# Changing a nanobody against a tRNA adenosine deaminase

The target is the tRNA-specific adenosine deaminase of Candidatus Westeberhardia cardiocondylae, from a family of enzymes that convert adenosine to inosine in tRNA. The site centres on a helix near its N-terminus, rich in aromatic residues and arginines.

Target sequence: MKMNILCSDEFWMYRAIRLAYYAEYEGEVPVGSIITLNNEVIGEGWNCSIKNSDPSSHAEIVSLRQGGKYINNYRLLQTTMYVTLEPCIMCMGAIIHARVERLVFGAENSKKNGVVKILLSLSNILEINHNINITSGVLEKLCSLQLKNFFRQIRCKIKTIFYW

Starting nanobody: QVQLVESGGGLVQAGGSLRLSCTASGRTSSIDDYAWFRQAPGKEREFLATVHVTRDITYYMDSVKGRFTISRDKGKNTVYLQMDSLKPEDTAVYYCTAHLFGRPPREYWGQGTQVTVSS

Numbering runs sequentially along each chain, with no antibody scheme. Every structure and outcome here is computed, and no affinity has been measured.

At the start, the binder's D33 (CDR1) and E107 (CDR3) form salt bridges with target R18, and E107 also pairs with target R15. The binder's framework rests against target F11 and Y14. Each mutant is built on, and compared with, the best design so far.

## 1. Should I expect T50L and R103K to leave binding intact, or change it?

The prediction is a change for the worse. Neither the binder's T50 (CDR2) nor its R103 (CDR3) has a steady target contact, and the mutant cannot be placed confidently on the target. The contacts don't explain the decline.

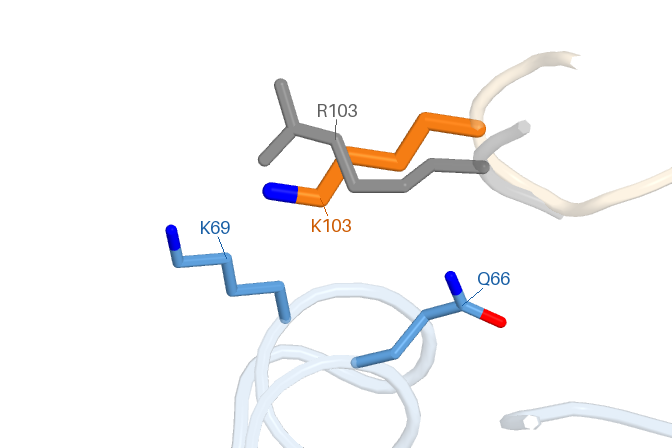
R103K overlaid on the earlier pose near target Q66 and K69, with the old side chain gray, the new one orange and target residues blue. In every panel, a dashed line is a polar contact in that particular model; only those that persist from model to model count as bonds in the text.

## 2. Do D33F, Y34T and R106Y leave the nanobody binding better or worse?

Far worse, by prediction, with no reliable pose. The binder's Y34 (CDR1) and R106 (CDR3) have no steady partners, but D33 pairs with target R18. Phenylalanine cannot form that salt bridge, making it the likeliest culprit of the three.

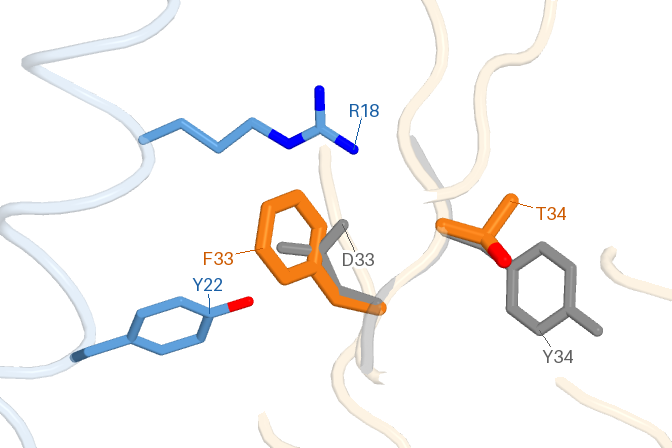
D33F and Y34T overlaid on the earlier pose, with target R18 and Y22.

## 3. Is complex formation favoured or disfavoured by R55V and Y59W?

It is predicted to be disfavoured. Both CDR2 positions lack steady target contacts beforehand, and the mutant's placement is uncertain. The added hydrophobicity brings no visible benefit, and the cause of the decline is unclear.

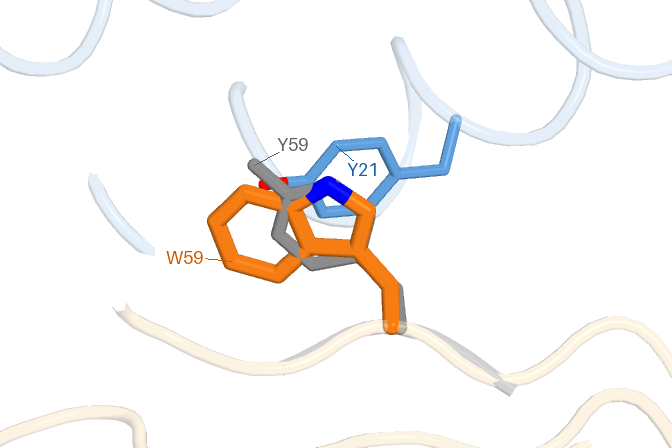
Y59W overlaid on the earlier pose, with target Y21.

## 4. Should I expect H52W, R55Y and Y59D to boost binding?

No, expect a steep decline. None of these CDR2 residues touches the target consistently, and no convincing pose emerges afterwards. Two bulky rings and a shift toward negative charge may disturb the loop, though the contacts cannot confirm it.

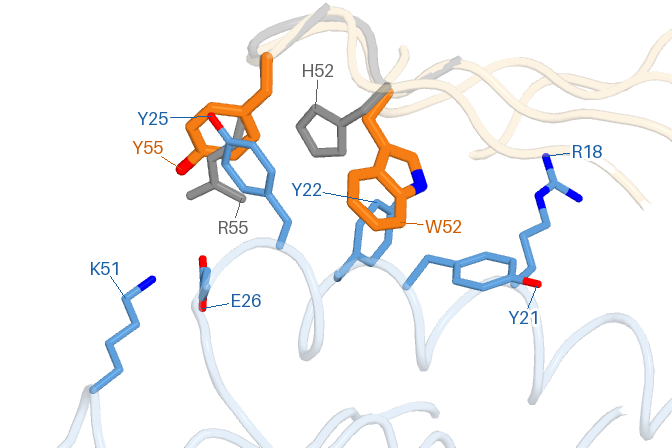
R55Y and H52W overlaid on the earlier pose, with target R18, Y21, Y22, Y25 and E26.

## 5. What do T97K, F101L and R103S do to affinity?

They lower predicted affinity sharply and leave the pose unresolved. Of these CDR3 residues, only T97 has a steady contact, a hydrogen bond to target R18. Lysine would put a positive charge beside that arginine, a plausible cause. The starting design still stands.

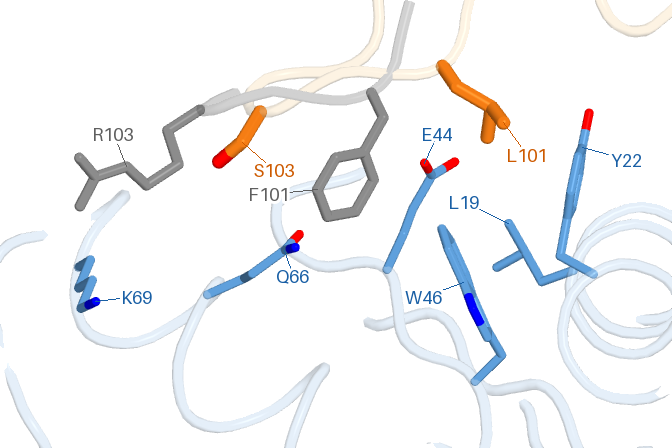
F101L and R103S, with target L19, Y22, E44, W46, Q66 and K69.

## 6. If you tried I57R, R103Y and P104K, what would you anticipate?

A large improvement in predicted binding, so all three carry forward. None of the old residues has a steady contact. Now the binder's R57 (CDR2) lies against target Y25, while K104 (CDR3) forms a salt bridge with target E40 and packs against and hydrogen-bonds to target Y70. The binder's Y103 has no consistent partner.

The pose also shifts, bringing binder D33 against target Y22, A35 against target R18 and E46 against target Y14. The broader fit probably matters, but no single change can claim it.

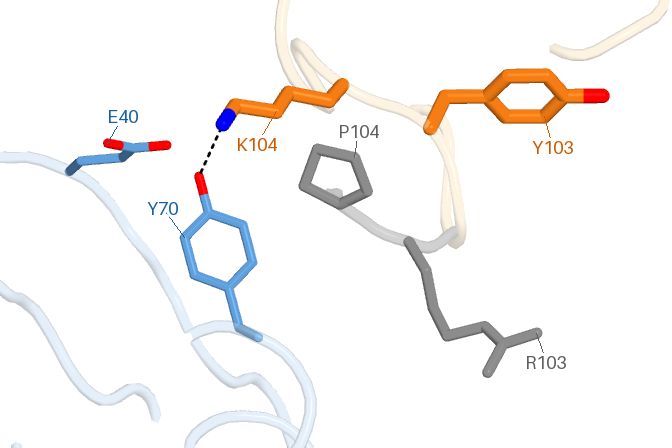
R103Y and P104K, with the old binder overlaid on the new pose beside target E40 and Y70.

## 7. Should I expect D33G, H99N and F101L to preserve binding, or alter it?

Expect it to become much worse, with a different pose. Glycine gives up the binder's salt bridge to target R18 and hydrogen bond to target Y22, and only grazes R18. In CDR3, H99 hydrogen-bonds to target E44, whereas N99 meets target Y14 and R18. The binder's F101 sits among target L19, Y22, E44 and W46, while L101 touches Y22 and Y25. Losing two polar anchors may be what lets the binder move.

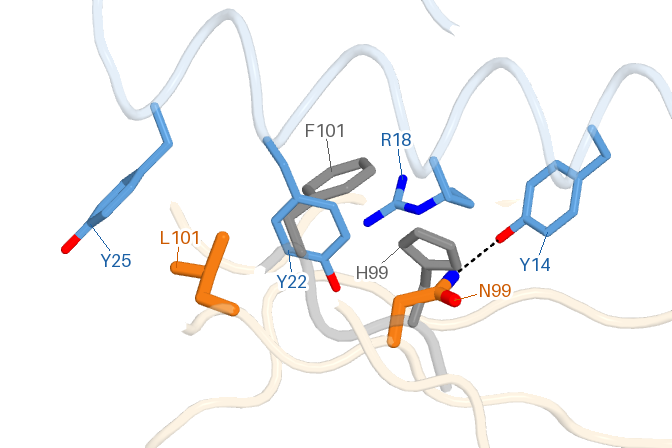
F101L and H99N, with the old binder overlaid on the new pose beside target Y14, R18, Y22 and Y25.

## 8. Is binding better or worse with R55L, H99I and F101Y?

It is predicted to be far worse, with no dependable pose. The binder's R55 now hydrogen-bonds to target Y25 and pairs with target E26, and H99 bonds to target E44. Leucine and isoleucine side chains can do none of this. Tyrosine also adds a hydroxyl at the closely packed position 101, so there are several suspects.

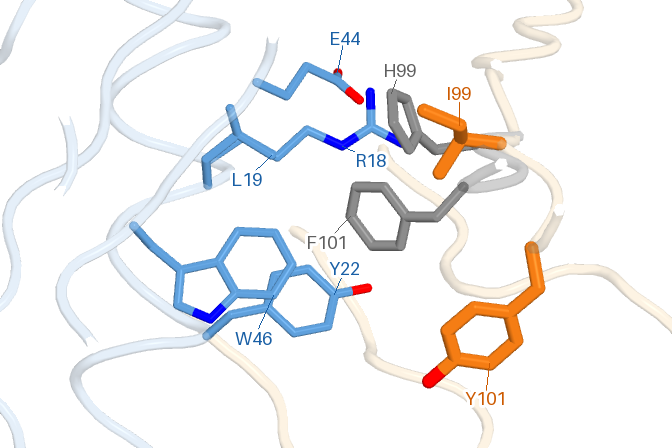
F101Y and H99I overlaid on the earlier pose, with target R18, L19, Y22, E44 and W46.

## 9. Do T50D and R57I favour or disfavour the complex?

They strongly disfavour it in the prediction, and the pose becomes uncertain. The binder's T50 only brushes target R18 and Y21, while R57 packs against target Y25. Aspartate might seem a good partner for R18, but a charge can be costly if it is buried without a well-aligned partner. Either change could be responsible.

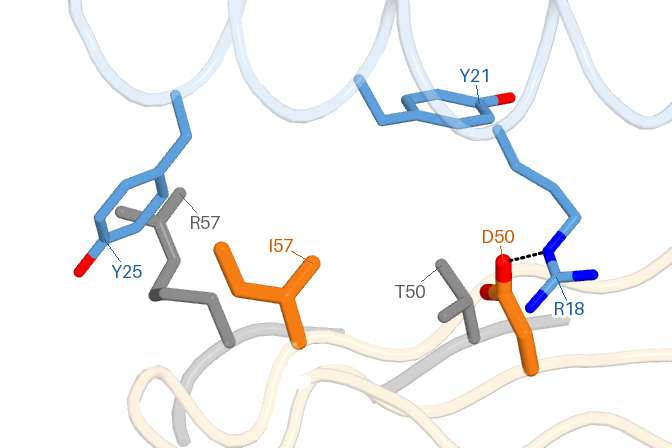
R57I and T50D, with target R18, Y21 and Y25.

## 10. Should I expect a boost from H52V, F101K and R106H?

No, a large decline is predicted, without a credible pose. The binder's H52 packs against target Y21 and Y22, and R106 pairs with target E44 and hydrogen-bonds to target Q66. Shorter side chains may not reach these partners. Lysine at binder position 101 also puts a charge against target Y22 and W46, which probably prefer a hydrophobic neighbour.

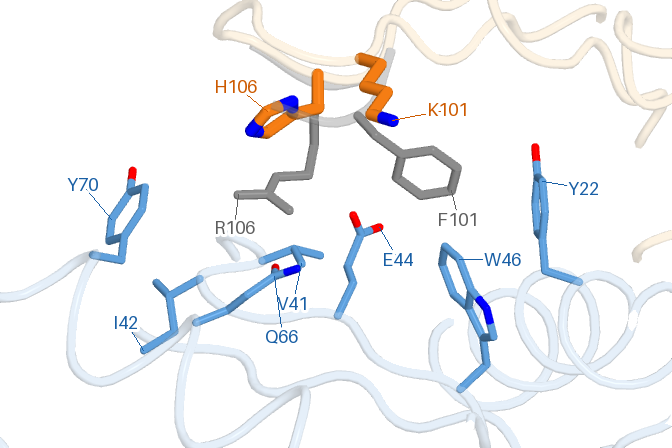
F101K and R106H overlaid on the earlier pose, with target Y22, V41, E44, W46 and Q66.

## 11. What do F101L and K104P do to affinity?

They raise predicted affinity, and both are kept. The binder's L101 holds on to target Y22 and W46, giving up L19 and E44. The restored P104 still packs against target Y70 but loses lysine's polar bonds.

Nearby, binder G102 gains a backbone hydrogen bond to target Q66, Y103 meets target K69, and P105 meets target E44. Binder R106 loses its salt bridge, and R55 its packing on target Y25. A smaller residue and a stiffer backbone may seat CDR3 better. F101L also appears in two losing mutants, so its companions seem to matter.

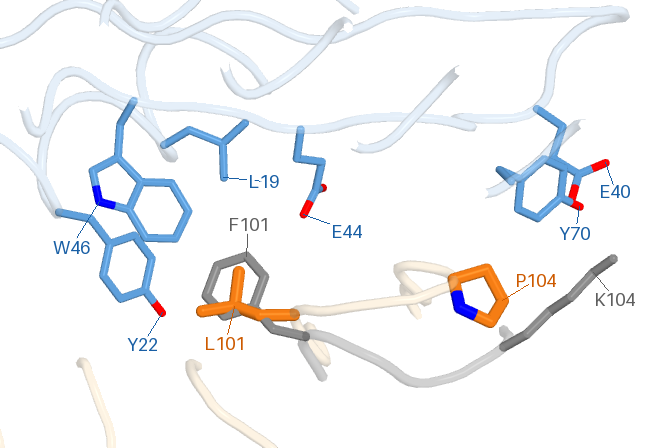
F101L and K104P, with target L19, Y22, E40, E44, W46 and Y70.

## 12. What would you anticipate from H52Y, L101Y and Y103M?

A decline in predicted binding. The binder's Y52 keeps histidine's packing and adds a hydrogen bond to the backbone of target R18. Its Y101 bonds to target Q66 but leaves target Y22. Its M103 packs against target Q66, K69 and Y70 but loses tyrosine's bond to the K69 backbone. New hydrogen bonds don't guarantee a gain, and the lost packing on Y22 may outweigh them.

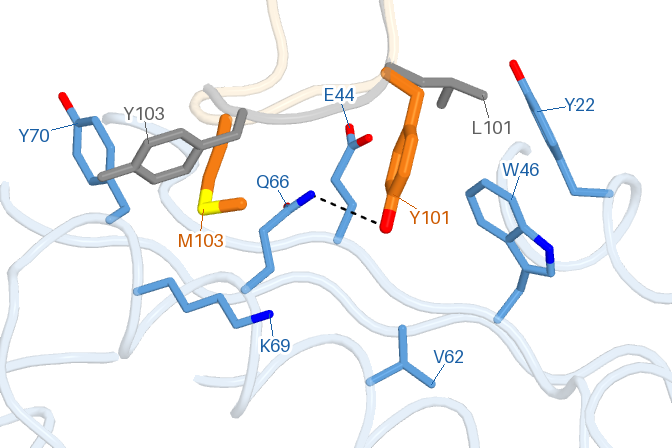
L101Y and Y103M, with target Y22, E44, W46, Q66, K69 and Y70.

## 13. Should I expect R57V and Y103N to leave binding as it is, or change it?

The prediction is a change for the better, and both carry forward. The binder's V57 packs against target Y25 as arginine does, so that contact apparently needs no charge. Its N103 keeps target Y70 but lets go of K69, and Y59 gains contact with target E24. Smaller side chains may let the loops settle, though the contacts only partly explain the gain.

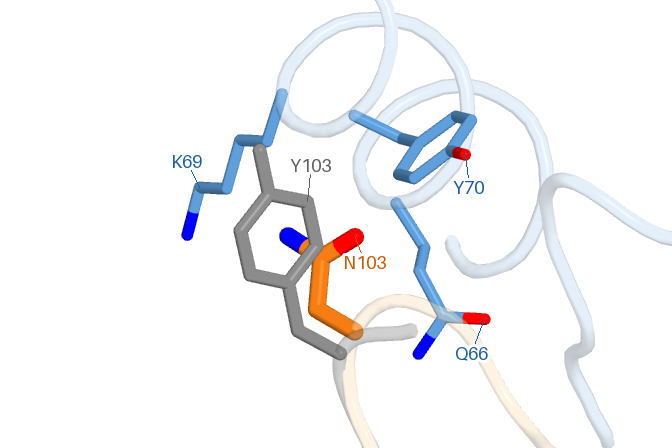
Y103N, with target Q66, K69 and Y70.

## 14. Do Y59L and L101I leave binding better or worse?

Much worse, as modelled. The binder's L59 retains target Y21 but loses E24, while I101 still touches target Y22 and W46. The pose shifts, undoing packing between binder D33 and target Y22, binder A35 and target R18, and binder E44 and target F11. Two modest-looking changes seem to unseat distant parts of the interface.

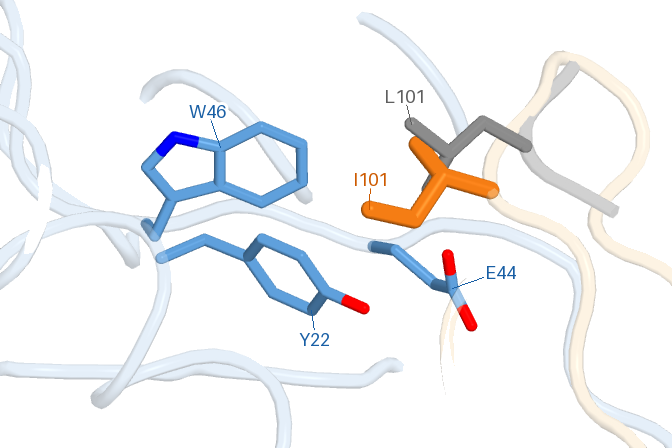
L101I, with target Y22, E44 and W46.

## 15. Is complex formation favoured or disfavoured by Y34P and L101I?

The prediction strongly disfavours it and yields no trustworthy pose. The binder's Y34 hardly touches target R18, but proline could distort the backbone beside D33. Isoleucine branches closer to the backbone than leucine and may fit poorly against target Y22 and W46. Both L101I mutants fare badly, although neither tests it alone.

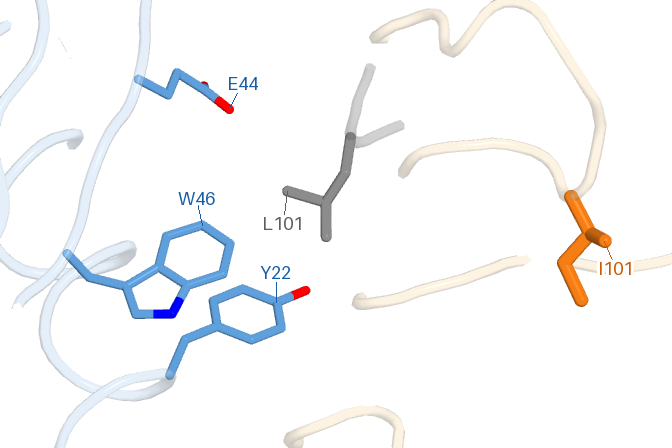
L101I overlaid on the earlier pose, with target Y22, E44 and W46.

## What this target wants

The best design overall is mutant 13, which differs from the start by I57V, F101L and R103N. Its interface is confidently modelled and its predicted binding is far better.

Final nanobody: QVQLVESGGGLVQAGGSLRLSCTASGRTSSIDDYAWFRQAPGKEREFLATVHVTRDVTYYMDSVKGRFTISRDKGKNTVYLQMDSLKPEDTAVYYCTAHLLGNPPREYWGQGTQVTVSS

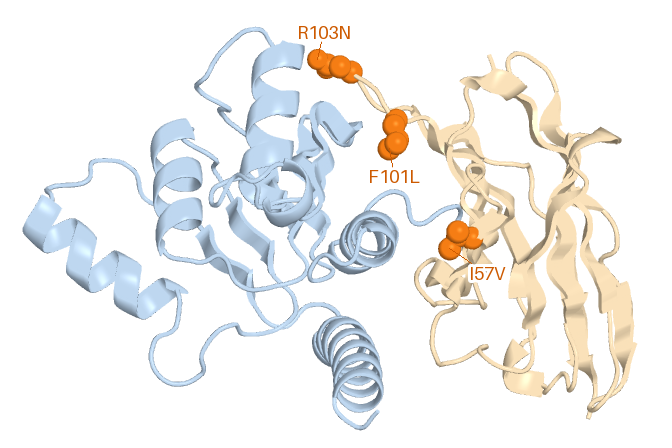
The whole final complex, with the target pale blue, the binder pale orange and side chains that differ from the start as orange spheres.

The predictions favour acidic residues at binder positions 33 and 107 and a threonine at 97, all gathered around target R18. The target's aromatic residues take packing partners from the binder: W109 for F11, F47 for Y14 and Y21, H52 and Y59 for Y21, and V57 for Y25, which also hydrogen-bonds to binder R55.

In CDR3, they favour histidine at 99 to bond with target E44, leucine at 101 against target Y22 and W46, and a compact G102, N103, P104, P105 stretch along target Q66, Y70 and V41.

Since every mutant combines changes, the warnings are inferences. The predictions argue against removing binder D33 or H99, placing positive charge beside target R18, putting aspartate at binder position 50, or using lysine, tyrosine or isoleucine at binder position 101.